Side-chain substitutions in a minibinder against the toxin RelE

A surface that mixes nonpolar side chains with charges and exposed backbone poses a double problem: a binder has to cover the greasy parts while compensating the polar groups for the water they lose. Such a site on the addiction module toxin RelE, from Gammaproteobacteria, was the target of a 91-residue helical minibinder. All structures were predicted, and every binding outcome was computed from them rather than measured.

Target sequence: MLLLEQTKTFKKSLKKYQHKKIILEELKYIVELLLNEKPIPTKYRDHELKGNHVGIRELHLKPDALLLYIKMDRKKITLMAIGSHSEIF

Starting binder sequence: MSIEKLVKKIVKSGEELEKIADNEKKRKKEYKKLRKKLKEAAKKFKKKKMKKMELLADLIDEQLEKGESARAIVDIVFRFRKLFEKILKSQ

A model of the two together, with the target as the first chain:
Amino acid sequence: MLLLEQTKTFKKSLKKYQHKKIILEELKYIVELLLNEKPIPTKYRDHELKGNHVGIRELHLKPDALLLYIKMDRKKITLMAIGSHSEIF
Amino acid sequence: MSIEKLVKKIVKSGEELEKIADNEKKRKKEYKKLRKKLKEAAKKFKKKKMKKMELLADLIDEQLEKGESARAIVDIVFRFRKLFEKILKSQ
Repeated sequence: MLLLEQTKTFKKSLKKYQHKKIILEELKYIVELLLNEKPIPTKYRDHELKGNHVGIRELHLKPDALLLYIKMDRKKITLMAIGSHSEIF
Repeated sequence: MSIEKLVKKIVKSGEELEKIADNEKKRKKEYKKLRKKLKEAAKKFKKKKMKKMELLADLIDEQLEKGESARAIVDIVFRFRKLFEKILKSQ
């Protein structure tokens, strides 16, 4: 099972979702899959962001609720941000 | 110092740190230099006022808080090498 890390930006953005039960349940499910190195179902449209080359990945918990994360050293998942496209980019 | 010069120094420092396997004092000194340069890079990324750069700066800051070992710092440098090279090319 991989280690979980969260950036300050992720923690700050997550507060916005503290009462969004459905999104939080989707987040918990996705994080469990990531930490156990399980496949992400295609409906979440998990993909690598273009143009950064650091390996930052994006998936959709809902159409406009994005999760940005990175897998580092084959040992860690770092959650970087959660929010709408306009809030993140 | 320009972002390009800073990125070049970060890459060189990471390579130097990798080579200093058996000299604890030299490794500690080089680690401090690398940490300082990475913090400076994160500040410069935040000054660009681009949300993507802020995300990368936060990632760097998080790894510095967790990465106390010489190996962890070298891994951070190698992980970000392509981003740094891309910044150099976009000059």

In the starting model, binder helix 3 lay across target I70, T78 and M80, while helix 4 met the loop bearing target H53 and V54. Each step mutated the running best, initially this starting design.

Step 1 combined D58S and R79F. Binder D58 had touched target T7 and hydrogen-bonded to T9, and binder R79 had bonded to the backbone of target K71. Relative to the running best, predicted binding deteriorated. No reliable complex emerged; lost hydrogen bonds were a plausible cause, but the two mutations could not be separated.

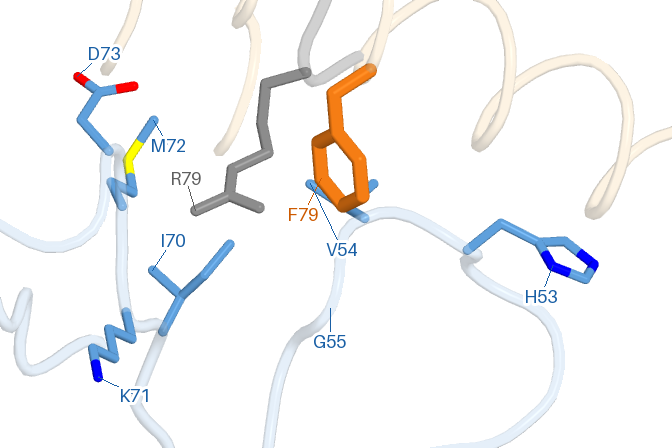
R79F overlaid on the earlier pose near target V54, G55 and K71, with the old side chain gray, the new one orange and target residues blue. The close-ups each come from a single predicted structure, whose polar contacts are dashed; the text goes by what most predictions agree on, which may be fewer bonds.

Step 2 made L55I in helix 3, where the leucine had rested on target M80. The computed verdict for binding was impairment, and the leucine stayed. The binder's placement was uncertain, though branching closer to the backbone may have fitted poorly among the existing neighbors.

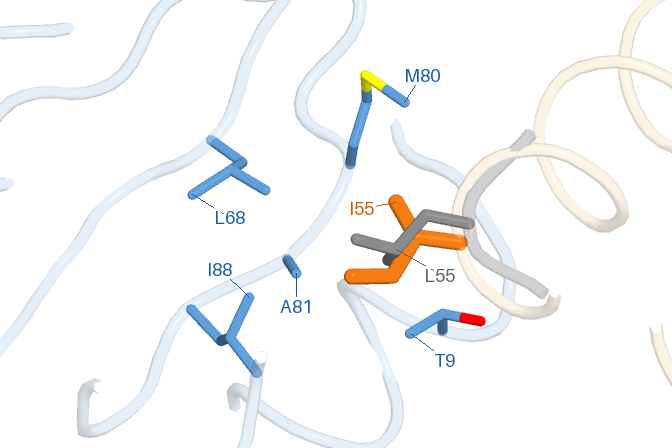
L55I beside target L68, M80 and A81.

Step 3 considered R79Y, replacing the helix 4 arginine bonded to the backbone of target K71. It worsened predicted binding and gave no dependable pose. Like phenylalanine, tyrosine presumably could not reproduce arginine's flexible reach to a backbone carbonyl.

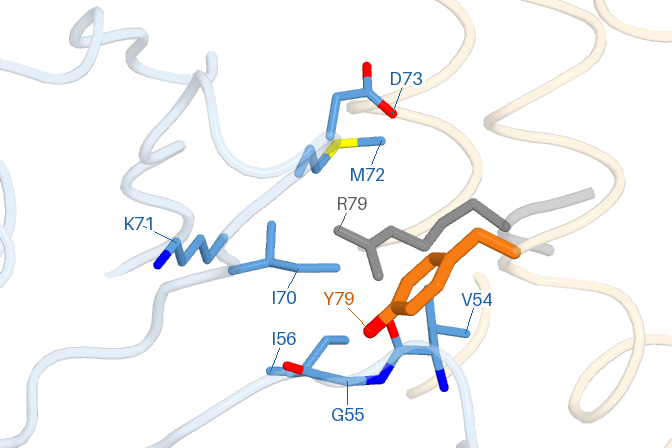
R79Y overlaid on the earlier pose near target G55, I56 and K71.

Step 4 paired L55I with L59A in helix 3. Both leucines had touched target M80, and binder L59 had also met target I70 and T78. Our calculations indicated that the pair strongly favored complex formation, and it became the running best. In a shifted pose, binder I55 contacted target L68, M80 and A81, binder A59 and L56 touched M80, and binder K52 reached target L49 and I88. Binder K51 lost its hydrogen bonds to the backbone of target S86 and E87, and its contact with F89. Since L55I alone had been unfavorable, the smaller alanine may have let the helix settle where isoleucine fitted, although L59A was never tested alone.

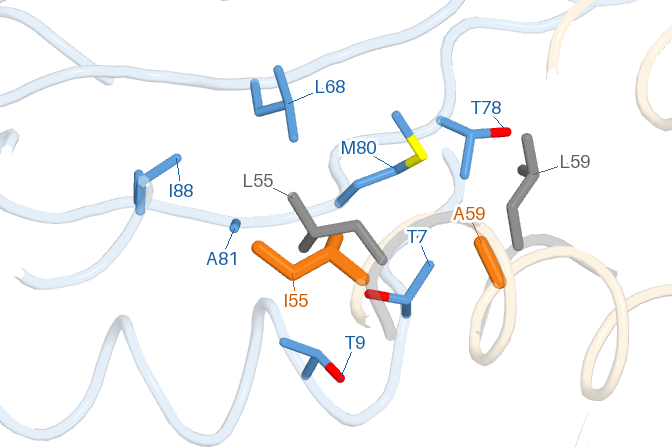
L55I and L59A near target L68, T78, M80 and A81.

Step 5 introduced K52H, K66E and R71I. Binder K52 had lain against target L49 and I88, binder K66 had formed a salt bridge with target E5, and binder R71 had grazed target D73. With the running best as the baseline, predicted affinity fell sharply. No trustworthy pose remained. Charge reversal opposite E5 was one likely liability, but any of the three could have contributed.

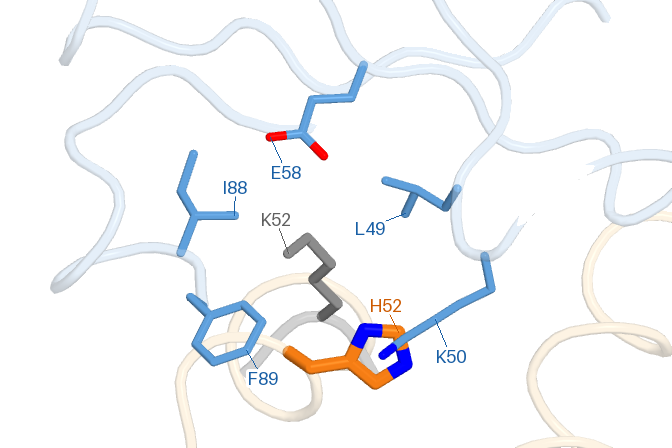
K52H overlaid on the earlier pose near target L49, E58 and I88.

Step 6 comprised I55W, E65Q and R79F. Binder I55 had contacted target L68, M80 and A81, binder E65 had paired with target K8, and binder R79 had bonded to the backbone of target G55 and K71. What we saw was much looser predicted binding. In a different pose, W55 touched a wider patch including target T9, I56 and F89 and bonded to the backbone of I88, but left M80. Q65 only brushed target K76, and F79 met target L49, V54 and I56. The new nonpolar contacts apparently did not repay the lost polar ones.

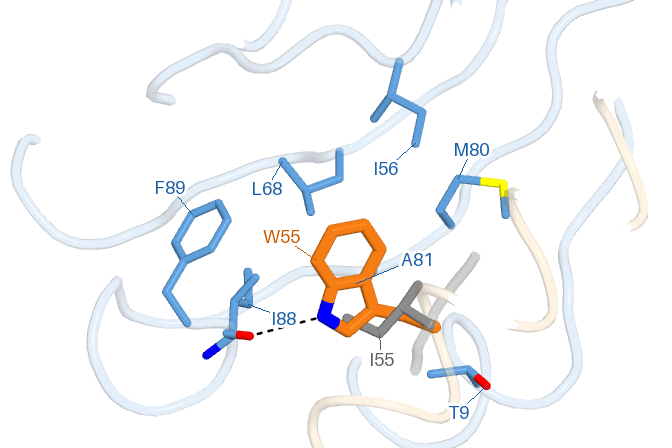
I55W among target I56, L68, M80 and I88.

Step 7 joined E62Q and I76F. Binder E62, in helix 3, had contacted target T7 and K8 and hydrogen-bonded to the K8 backbone; binder I76, in helix 4, had touched target I70. Computed binding deteriorated greatly relative to the running best. Without a credible pose, a weaker hydrogen bond and crowding by the ring both remained possible.

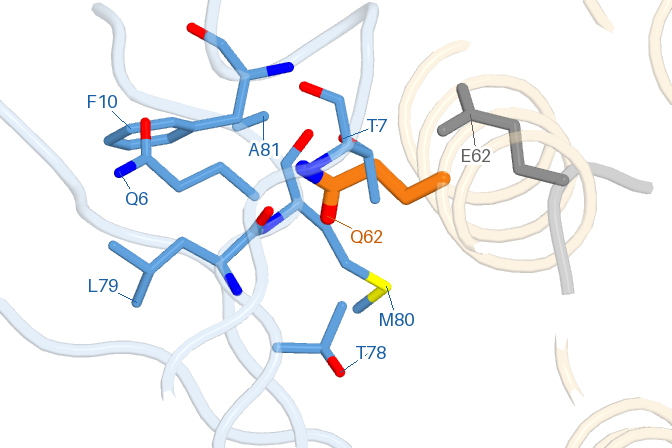
E62Q overlaid on the earlier pose near target Q6, T7 and T78.

Step 8 made R71T at the start of helix 4, where the arginine had only skimmed target D73. The predicted verdict was severe impairment, with no well-defined complex. So light a contact did not explain the result, though longer-range attraction to D73 or local helix stability might have suffered.

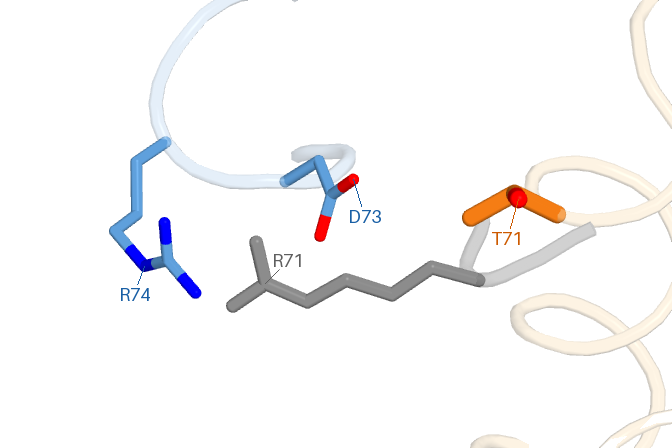
R71T overlaid on the earlier pose near target D73 and R74.

Step 9 considered I55L, R81L and L83V. Binder I55 had sat on target L68, M80 and A81, binder R81 had lacked a consistent partner, and binder L83 had covered target L49, V54 and I56. The set greatly worsened modelled binding, and the docking was unreliable. Poorer packing at either nonpolar patch seemed plausible, but no mutation was isolated.

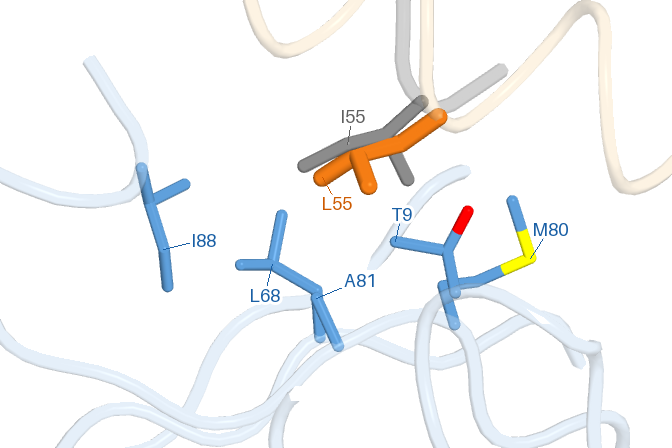
I55L beside target L68, M80 and A81.

Step 10 made E62Y, replacing the glutamate that lay against target T7 and bonded to the K8 backbone. Our calculations indicated that it strongly disfavored complex formation. No convincing arrangement was found. A carboxylate accepts hydrogen bonds from backbone amides well, and a bulky neutral ring probably could not substitute.

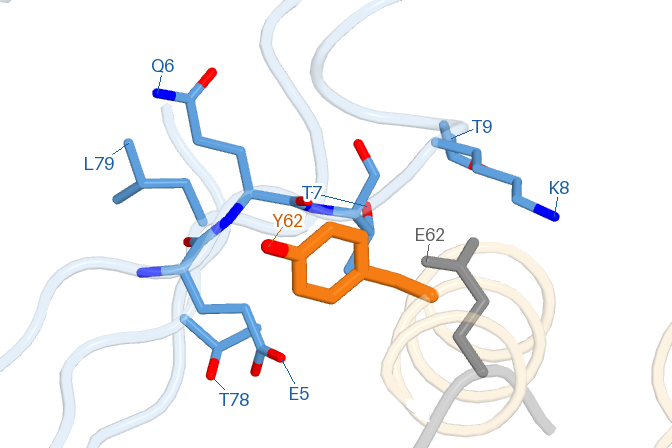
E62Y overlaid on the earlier pose near target T7, K8 and T9.

Step 11 altered helix 3 with A59M, Q63K and K66G. Binder A59 had touched target M80, binder Q63 had hydrogen-bonded to target E5 and K76, and binder K66 had paired with E5. Against the running best, the mutations steeply lowered predicted affinity and left the pose unresolved. Renewed bulk at position 59, lost polar contacts and a helix-loosening glycine were all candidate causes.

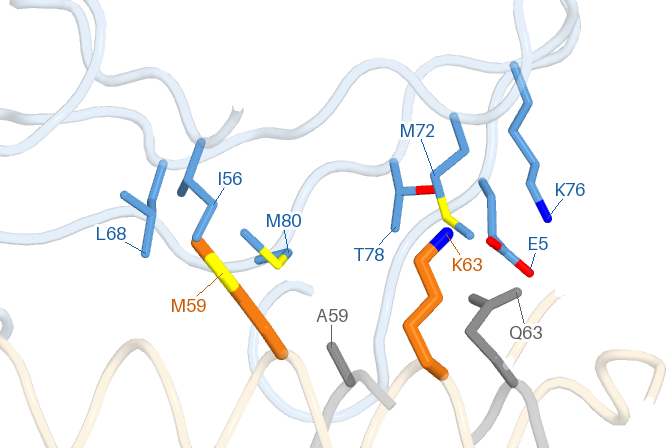
Q63K and A59M overlaid on the earlier pose near target E5, K76 and M80.

Step 12 introduced K51F, K66Q and A72R. Binder K51 had contacted target I88, binder K66 had bridged to target E5, and binder A72 had lightly met target M72 and D73. The prediction showed far looser binding. The binder docked differently, with F51 on target T9, E87 and I88, Q66 on target M72, and R72 without a stable partner. Loss of the salt bridge may have contributed.

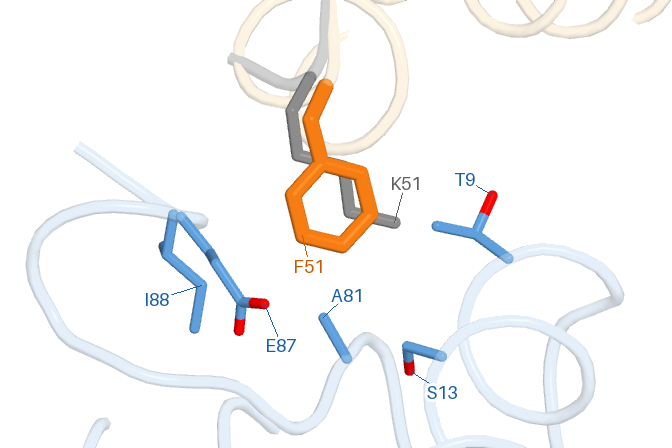
K51F near target T9, E87 and I88, with the old binder overlaid on the new pose.

Step 13 made K66T alone, replacing the lysine paired with target E5. Predicted binding deteriorated markedly, and the binder could not be placed with confidence. Every variant lacking this lysine had fared badly, suggesting that a long, positive side chain was needed to reach E5.

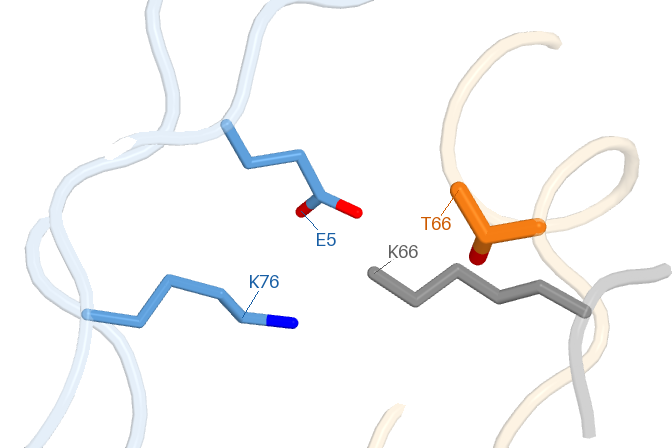
K66T overlaid on the earlier pose near target E5 and K76.

Step 14 made K51R in helix 3, where the lysine had leaned on target I88. The computed verdict was improvement, and the mutation was carried forward. Arginine touched the same residue, so the contacts did not explain the gain.

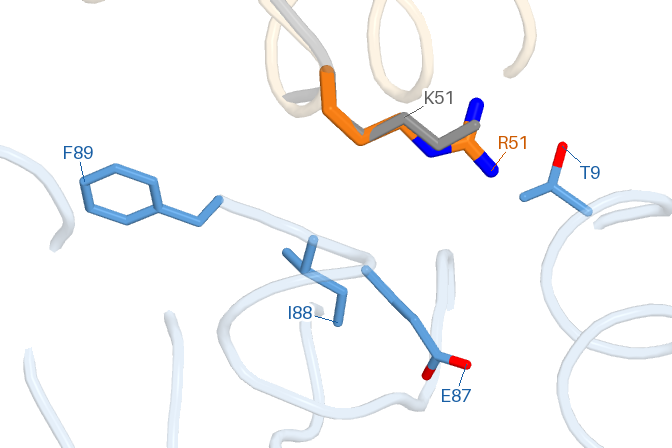
K51R near target E87, I88 and F89.

Step 15 considered I76L, K82R and K86A in helix 4. Binder I76 had contacted target I70 and M72. Both lysines had touched target V54, with K82 bonding to the backbone of target H53 and K86 to that of target K50 and N52. The set improved predicted binding and joined the running best. R82 lay against target H53 and V54 and bonded to both backbones, while L76 retained only target M72 and A86 only target K50. Binder E68 also no longer sat near the like-charged target D73. Arginine's fuller engagement of the loop may have outweighed the losses, but the credit could not be apportioned.

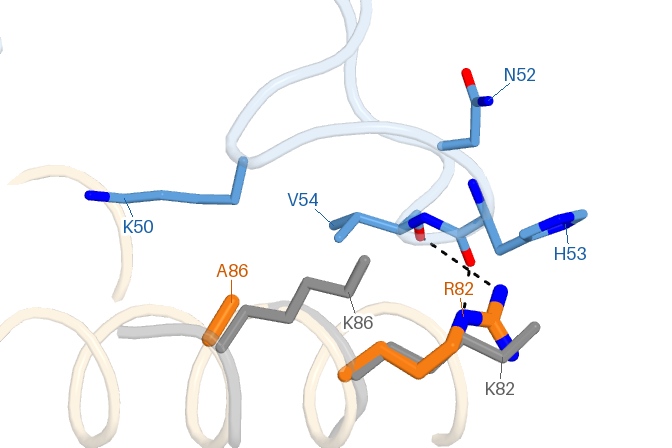
K82R and K86A beside target K50, N52, H53 and V54.

Step 16 made E62L, at the glutamate still touching target T7 and bonded to the K8 backbone. With the running best as the baseline, expected affinity dropped steeply. L62 kept only T7, and the pose shifted. Binder D58 gained bonds to the backbone of target K8 and T9, but binder K52 lost target L49 and its salt bridge to E58, binder I55 lost target L68, and binder K46 approached the like-charged target K12. Together with the glutamine and tyrosine variants, this suggested that the carboxylate helped hold helix 3 in register.

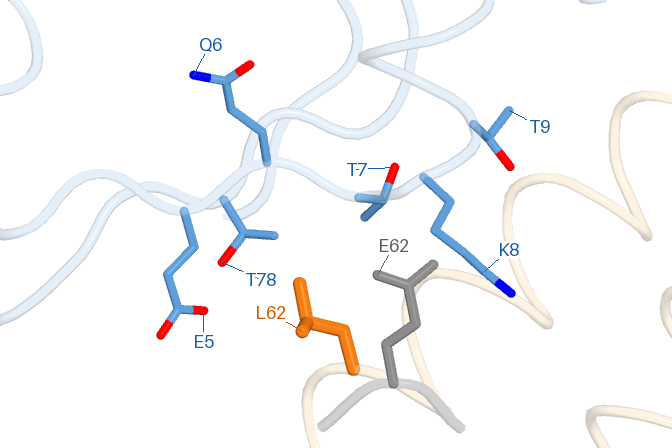
E62L near target T7, K8 and T9.

The best design overall came from step 15. It carried K51R, L55I, L59A, I76L, K82R and K86A, and its predicted binding was far better than that of the start, with a confidently modelled interface.

Final binder sequence: MSIEKLVKKIVKSGEELEKIADNEKKRKKEYKKLRKKLKEAAKKFKKKKMRKMEILADAIDEQLEKGESARAIVDLVFRFRRLFEAILKSQ

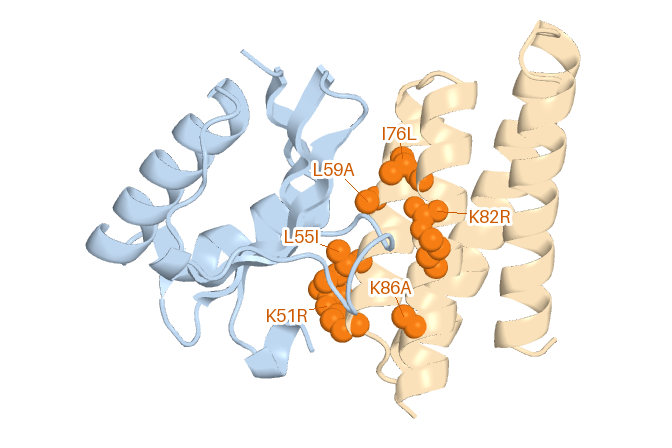
The whole final complex, with the target pale blue, the binder pale orange and side chains differing from the start as orange spheres.

For this target, the predictions favored compact nonpolar side chains over target L68, M80 and A81, supplied by binder I55 in combination with A59 and supported by L56. Binder L76 and L83 extended this cover to target M72, L49 and V54. Around that center they favored matched polar groups: binder E62 at the backbone of target K8, binder Q63 and K66 facing target E5, and binder K52 and R71 opposite target E58 and D73, respectively. Arginine suited binder position 51 beside target I88, and positions 79 and 82 against exposed target backbone, although R82 was assessed only alongside other mutations. The predictions argued against aromatic residues at binder positions 62 and 79, against removing the charge at 62, 66 or 71, and against judging position 55 apart from its neighbor at 59.